The target is the serine/threonine-protein kinase TAO3.

Target sequence: MRKGVPRDPEIADLFYKDDPEELFIGLHEIGHGSFGAVYFATNAHTNEVVAIKKMSYSGKQAHEKWQDILKEVKFLQQLRHPNTIEYKGCYLKEHTAWVSQRTSIIF

Starting minibinder: PDSAALSREQRKAAVFNIAIGFYQDFIDFAEGIADRAGGDDAYYEQQPAGLTREDYLEIVEQLEPIIRPIDPAAAARLARLRRRLQ

All structures and effects described here were computed, not measured in an experiment.

## Round 1: Asp28 and Phe29

Glutamate in place of Asp28 was evaluated with isoleucine in place of Phe29. This binder was predicted to bind more strongly than the start. Asp28 had only grazed the target's Phe35, whereas the longer glutamate lay along the Gly33 to Phe35 loop and hydrogen-bonded to Ser34's backbone and side chain. Ile29 kept the contact with target Gly31 and added His32 and Phe35. Either mutation could explain the gain, and the pair became the working design.

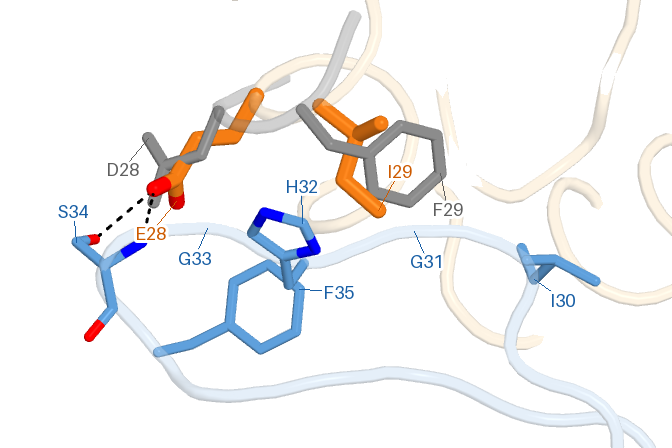
Glutamate in place of Asp28 and isoleucine in place of Phe29, with old side chains gray, new ones orange and target Ile30 to Phe35 blue. Throughout, dashed lines are the polar contacts of just the one model drawn; the text goes by what most predictions agree on, which may be fewer bonds.

## Round 2: Phe22 and Ile29

With valine in place of both Phe22 and Ile29, predicted binding strength was far lower than for the working design. No reliable pose emerged. Phe22 had rested against target Lys53, Val99 and Gln101, so shrinking it along with Ile29 plausibly removed too much packing.

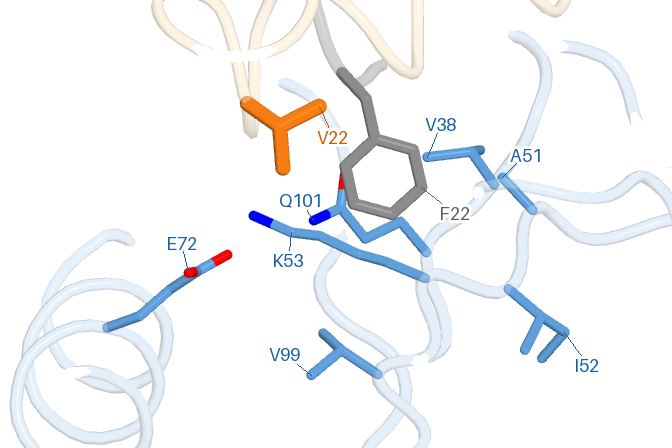
Valine in place of Phe22, near target Lys53, Val99 and Gln101.

## Round 3: Ser3 and Gln10

A variant with arginine in place of Ser3 and methionine in place of Gln10 was expected to bind about as tightly as the working design. Arg3 found no lasting partner where serine had brushed target His28, while Met10 made fuller contact with target Phe107. Neither was kept.

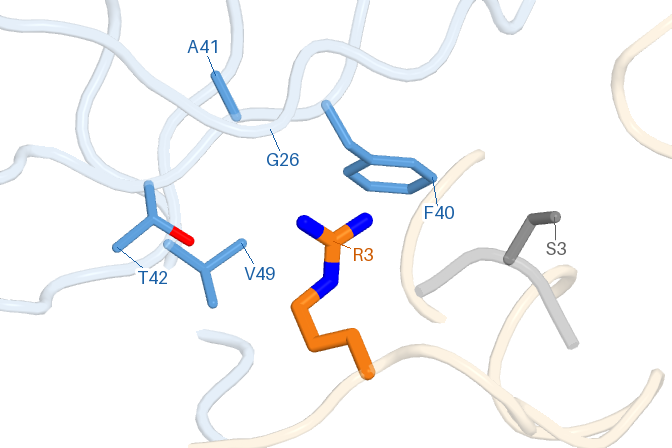
Arginine in place of Ser3 near target Gly26 and Phe40, with the old binder overlaid on the new pose.

## Round 4: Ile20 and Phe22

Phenylalanine in place of Ile20 was tested with tyrosine in place of Phe22, and modelled binding was weaker than the working design's. Position 20 traded a glancing contact with target Ile85 for packing against Ile105. Tyr22 retained target Lys53 and Gln101 but lost Val99. Its hydroxyl may suit that nonpolar spot poorly, though the two mutations were not separated.

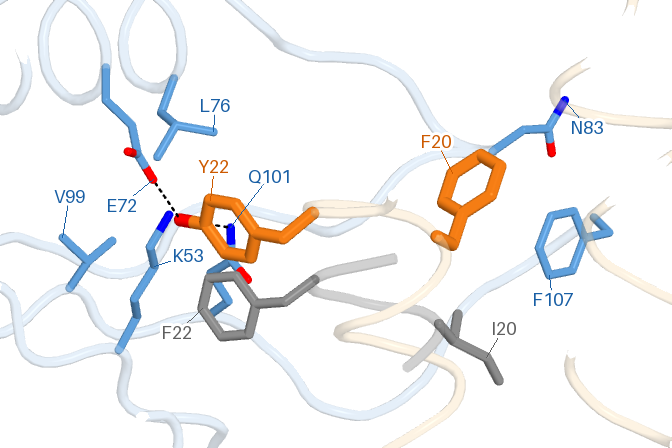
Phenylalanine in place of Ile20 and tyrosine in place of Phe22, with target Lys53, Val99 and Gln101.

## Round 5: Ile29

Computed binding strength with leucine in place of Ile29 was lower than for the working design. Leucine still met target Gly31 and Phe35 but missed His32. Since the two side chains are isomers, the position of the branch probably mattered against this stretch of the target.

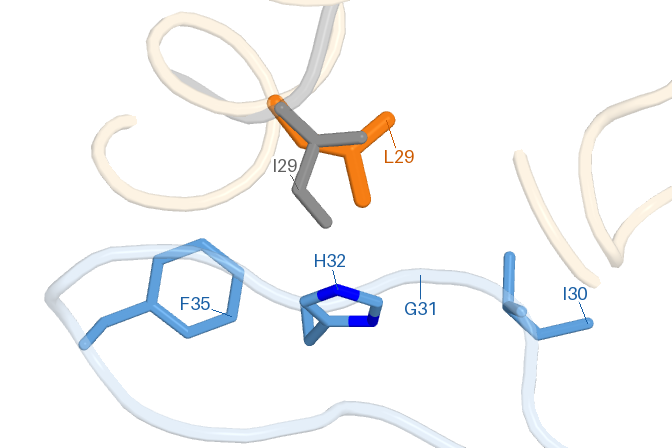
Leucine in place of Ile29, beside target Gly31, His32 and Phe35.

## Round 6: Arg11 and Ile29

With threonine in place of Arg11 and glutamine in place of Ile29, the binder was expected to hold the target far more weakly than the working design. It could not be placed with confidence. Arg11 had made no consistent contact, so suspicion falls on putting a polar amide beside target Phe35, although an effect of Thr11 on the binder's first helix cannot be excluded.

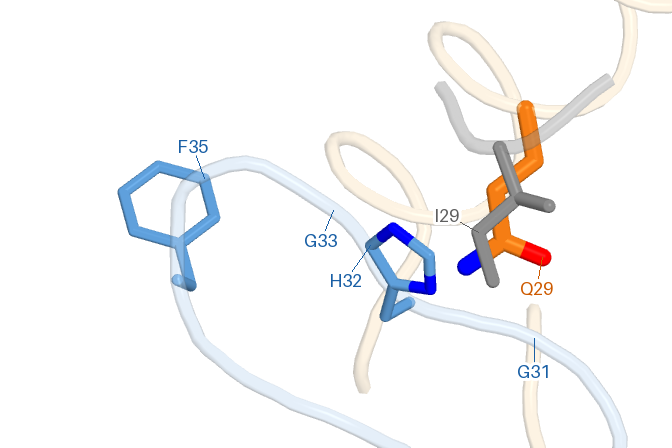
Glutamine in place of Ile29, near target Gly31, His32 and Phe35.

## Round 7: Asp25

Glutamine in place of Asp25 gave a binder predicted to bind about as strongly as the working design. Packing against target Phe35 and Lys53 survived. The salt bridge to Lys53 disappeared, but so did a close approach to the like charge of target Glu72, and the two effects may have cancelled. Aspartate stayed.

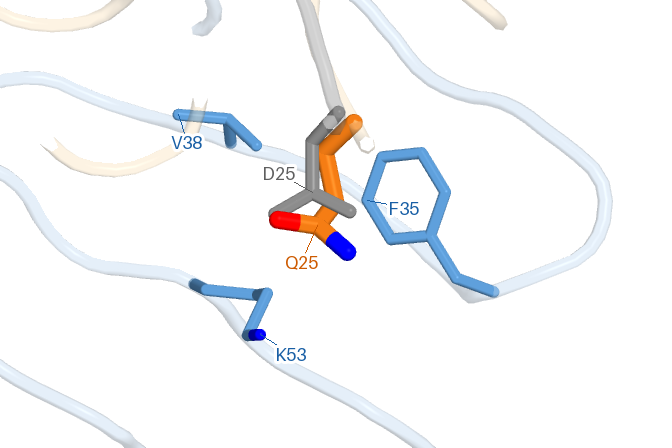
Glutamine in place of Asp25, with target Phe35, Val38 and Lys53.

## Round 8: Phe22

For glutamine in place of Phe22, modelled affinity fell below the working design's. Gln22 stayed against target Lys53 and hydrogen-bonded to Glu72, but left Val99 and Gln101, and contacts shifted elsewhere too. The new hydrogen bond apparently could not repay the loss of the ring's packing.

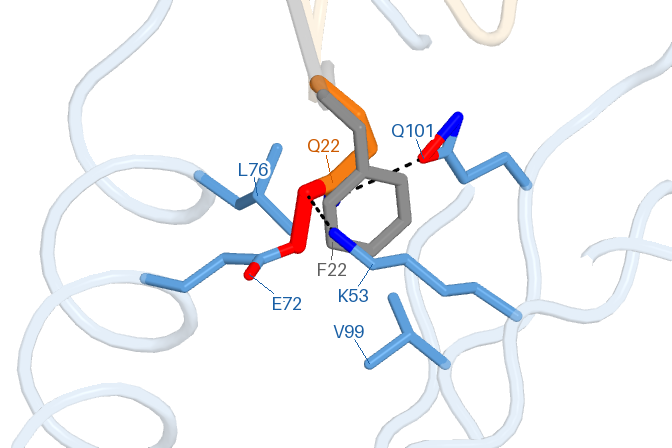
Glutamine in place of Phe22 near target Lys53, Glu72 and Val99, with the old binder overlaid on the new pose.

## Round 9: Phe22 and Ile29

Leucine in place of Phe22, together with threonine in place of Ile29, was expected to bind much more weakly than the working design. There was no trustworthy pose to inspect. Losing the aromatic ring while making position 29 smaller and more polar may have loosened two packing sites at once.

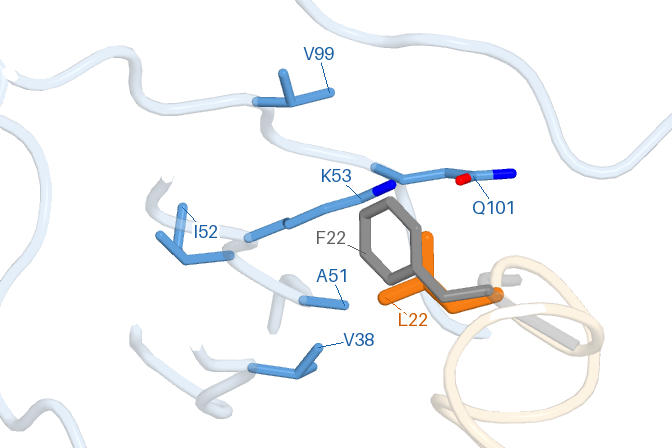
Leucine in place of Phe22 near target Lys53, Val99 and Gln101, with the variant overlaid on the earlier pose.

## Round 10: Asp25

Glutamate in place of Asp25 was evaluated next, and this binder was predicted to bind more strongly than the working design. Glu25 kept the packing against target Phe35 and the salt bridge to Lys53, and also reached Val38, although it remained near Glu72. Glutamine has similar length and had brought no gain, so reach and charge were probably needed together. Glu25 joined the working design.

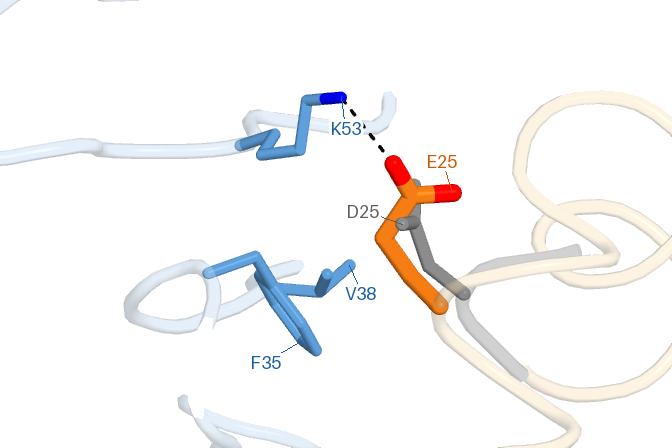
Glutamate in place of Asp25, with target Phe35, Val38 and Lys53.

## Round 11: Asn17 and Gly21

With tyrosine in place of Asn17 and threonine in place of Gly21, computed binding strength was lower than for the working design. Tyr17 exchanged a hydrogen bond to target Ser104 for bonds to Gln101 and the Arg102 backbone. Thr21 leaned on target Gln101 but lost glycine's backbone bond to Lys88. The binder's Ile18, Phe22 and Glu25 each lost some packing, suggesting that the added bulk unsettled its neighbors.

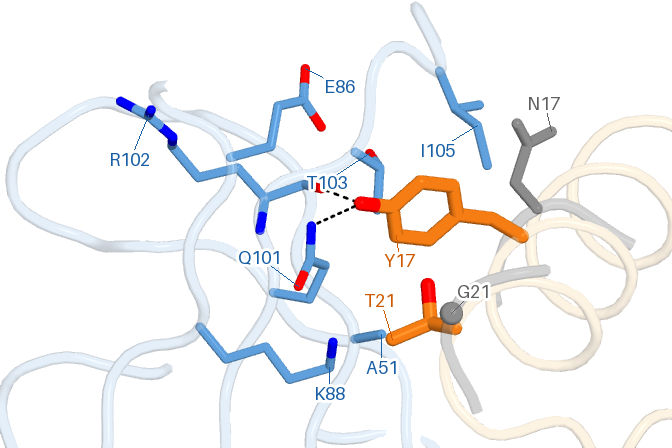
Tyrosine in place of Asn17 and threonine in place of Gly21, near target Lys88, Gln101 and Arg102.

## Round 12: Glu25

Isoleucine in place of Glu25 was expected to leave binding far weaker than in the working design. The pose was too uncertain to interpret. A branched hydrocarbon cannot pair with target Lys53 as glutamate did, nor offer glutamine's polarity, which may explain the drop.

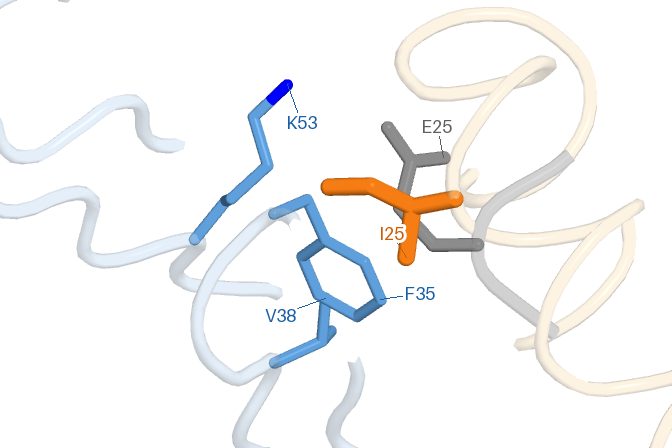
Isoleucine in place of Glu25, with target Phe35, Val38 and Lys53.

## Round 13: Ile18

Tryptophan in place of Ile18 produced a binder predicted to bind far more weakly than the working design. Isoleucine had sat against target Ile30, Phe40 and Ala51. Tryptophan swapped Phe40 for Val38, while the binder's Leu6, Val15 and Asn17 lost their earlier packing partners. The indole was probably too large to seat here without shifting the helix, and new hydrogen bonds did not appear to compensate.

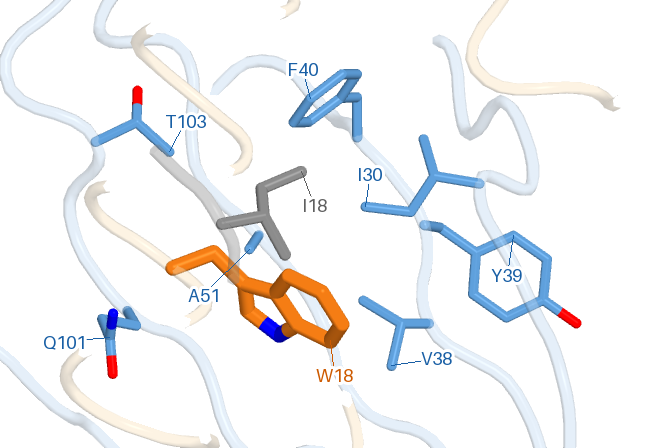
Tryptophan in place of Ile18, among target Ile30, Val38, Phe40 and Ala51.

## Round 14: Ala49

Modelled binding strength with leucine in place of Ala49 was below the working design's. This loop residue kept target Ile30 and added Phe40, but the binder's Val15 came off target Ile30 and its Pro48 off target Glu29. The larger side chain seemingly gained contact at their expense.

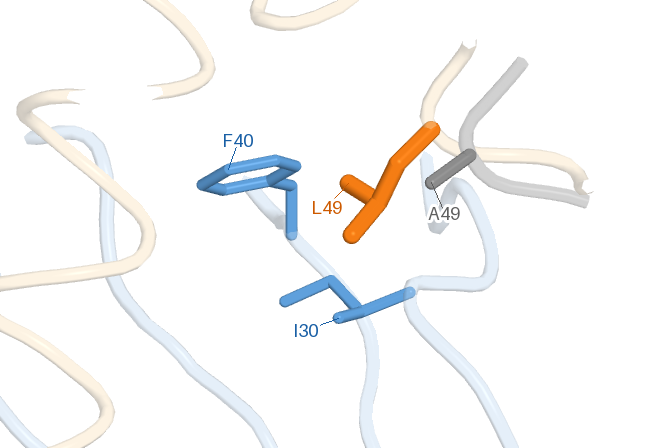
Leucine in place of Ala49, beside target Ile30 and Phe40.

## Round 15: Val15 and Ala49

A variant with tyrosine in place of Val15 and leucine in place of Ala49 was expected to bind less tightly than the working design. Tyr15 touched target Ile30, just as valine had, and Leu49 again reached Phe40. Losses elsewhere included the backbone hydrogen bond from binder Pro48 to target His28, consistent with crowding around this patch.

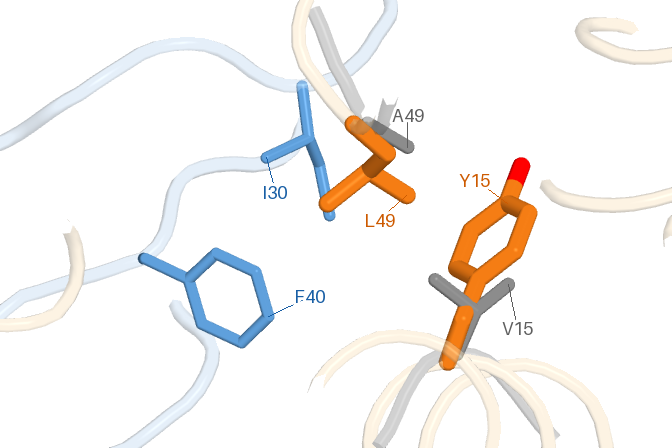
Tyrosine in place of Val15 and leucine in place of Ala49 near target Ile30 and Phe40, with the old binder overlaid on the new pose.

## Round 16: Ser3

Tyrosine in place of Ser3 was tested, and this binder was predicted to bind more strongly than the working design. Serine had no stable partner, whereas tyrosine lay against target His28, Ile30 and Phe40. A broad ring on the N-terminal loop could presumably cover strand surface that serine was too short to reach. Although binder Ile18 lost touch with target Ile30, Tyr3 was carried forward.

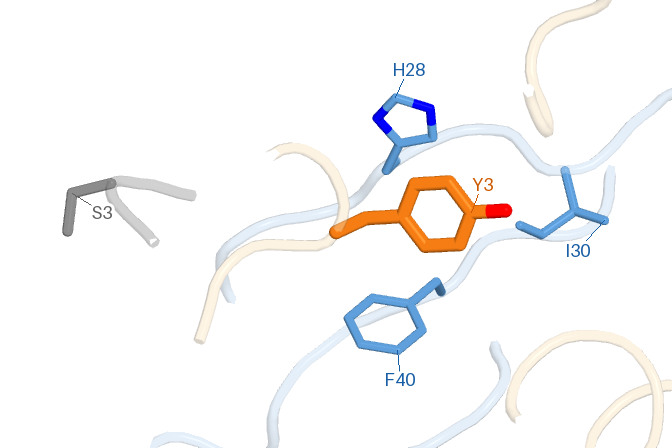
Tyrosine in place of Ser3 near target His28, Ile30 and Phe40, with the old binder overlaid on the new pose.

## Round 17: Asp2

With asparagine in place of Asp2, computed binding strength was roughly level with the working design's. Both residues only skimmed target Phe40, so the charge here seemed to matter little. Asp2 remained.

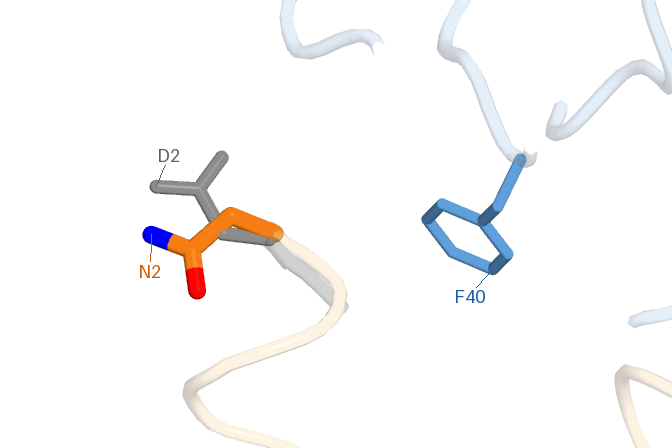
Asparagine in place of Asp2, near target Phe40.

## Round 18: Glu25

Phenylalanine in place of Glu25 was expected to weaken binding greatly relative to the working design. The ring kept target Val38 but settled against Gly31, His32 and Ala37, abandoning Phe35 and the Lys53 salt bridge. Binder Ile29 also lost target Phe35 and Val38. As with isoleucine, a nonpolar side chain seemed a poor substitute beside the lysine.

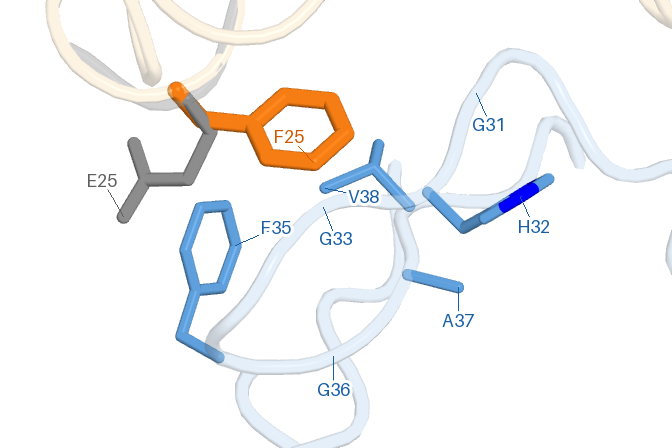
Phenylalanine in place of Glu25, with target Gly31, His32, Ala37 and Val38.

## Round 19: Gly21

Glutamine in place of Gly21 gave a binder predicted to bind about as strongly as the working design. Glycine's backbone had hydrogen-bonded to target Lys88 and Gln101. Glutamine lost Lys88 but both bonded to and packed against Gln101, apparently an even trade, and was not kept.

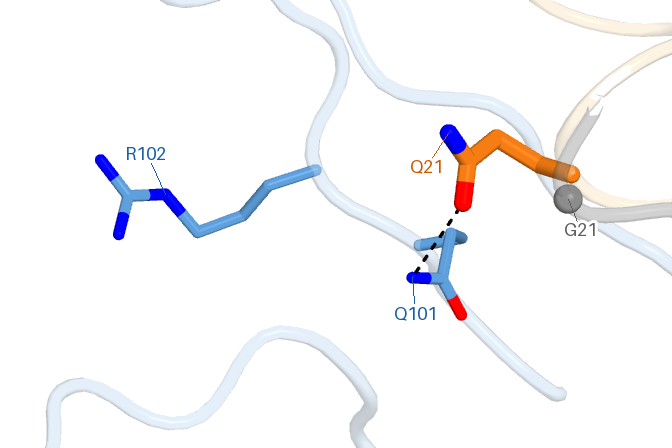
Glutamine in place of Gly21, beside target Gln101 and Arg102.

## The resulting design

The best design overall came from round 16, with Tyr3, Glu25, Glu28 and Ile29. It was predicted to bind far more strongly than the start, through a confidently modelled interface.

Final sequence: PDYAALSREQRKAAVFNIAIGFYQEFIEIAEGIADRAGGDDAYYEQQPAGLTREDYLEIVEQLEPIIRPIDPAAAARLARLRRRLQ

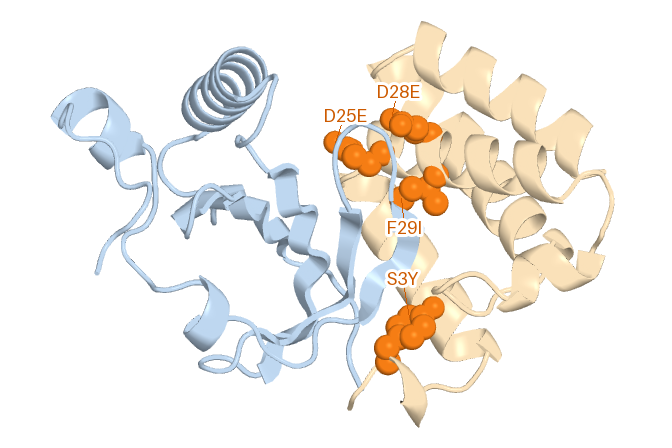
The final complex, with the target pale blue, the binder pale orange and side chains that differ from the start as orange spheres.

The predictions favor closely fitted hydrophobic side chains against the target's strands: an aromatic Tyr3 over His28, Ile30 and Phe40, a moderately sized Ile18 against Phe40 and Ala51, and Phe22 against Lys53, Val99 and Gln101. Every variant lacking Phe22 fared worse, though only glutamine was tested alone.

On the binder's second helix, they favor glutamate at 25, long enough to reach target Val38 while pairing with Lys53, and isoleucine over leucine at 29, against target Gly31, His32 and Phe35. Glu28 supplies hydrogen bonds to target Ser34, although its contribution was never isolated.

Binder positions 2 and 21 each tolerated an amide side chain without benefit. The predictions argue against hydrophobic residues at 25, smaller or more polar ones at 22 and probably 29, and extra bulk at 18 or 49, where new contacts came with the loss of existing ones.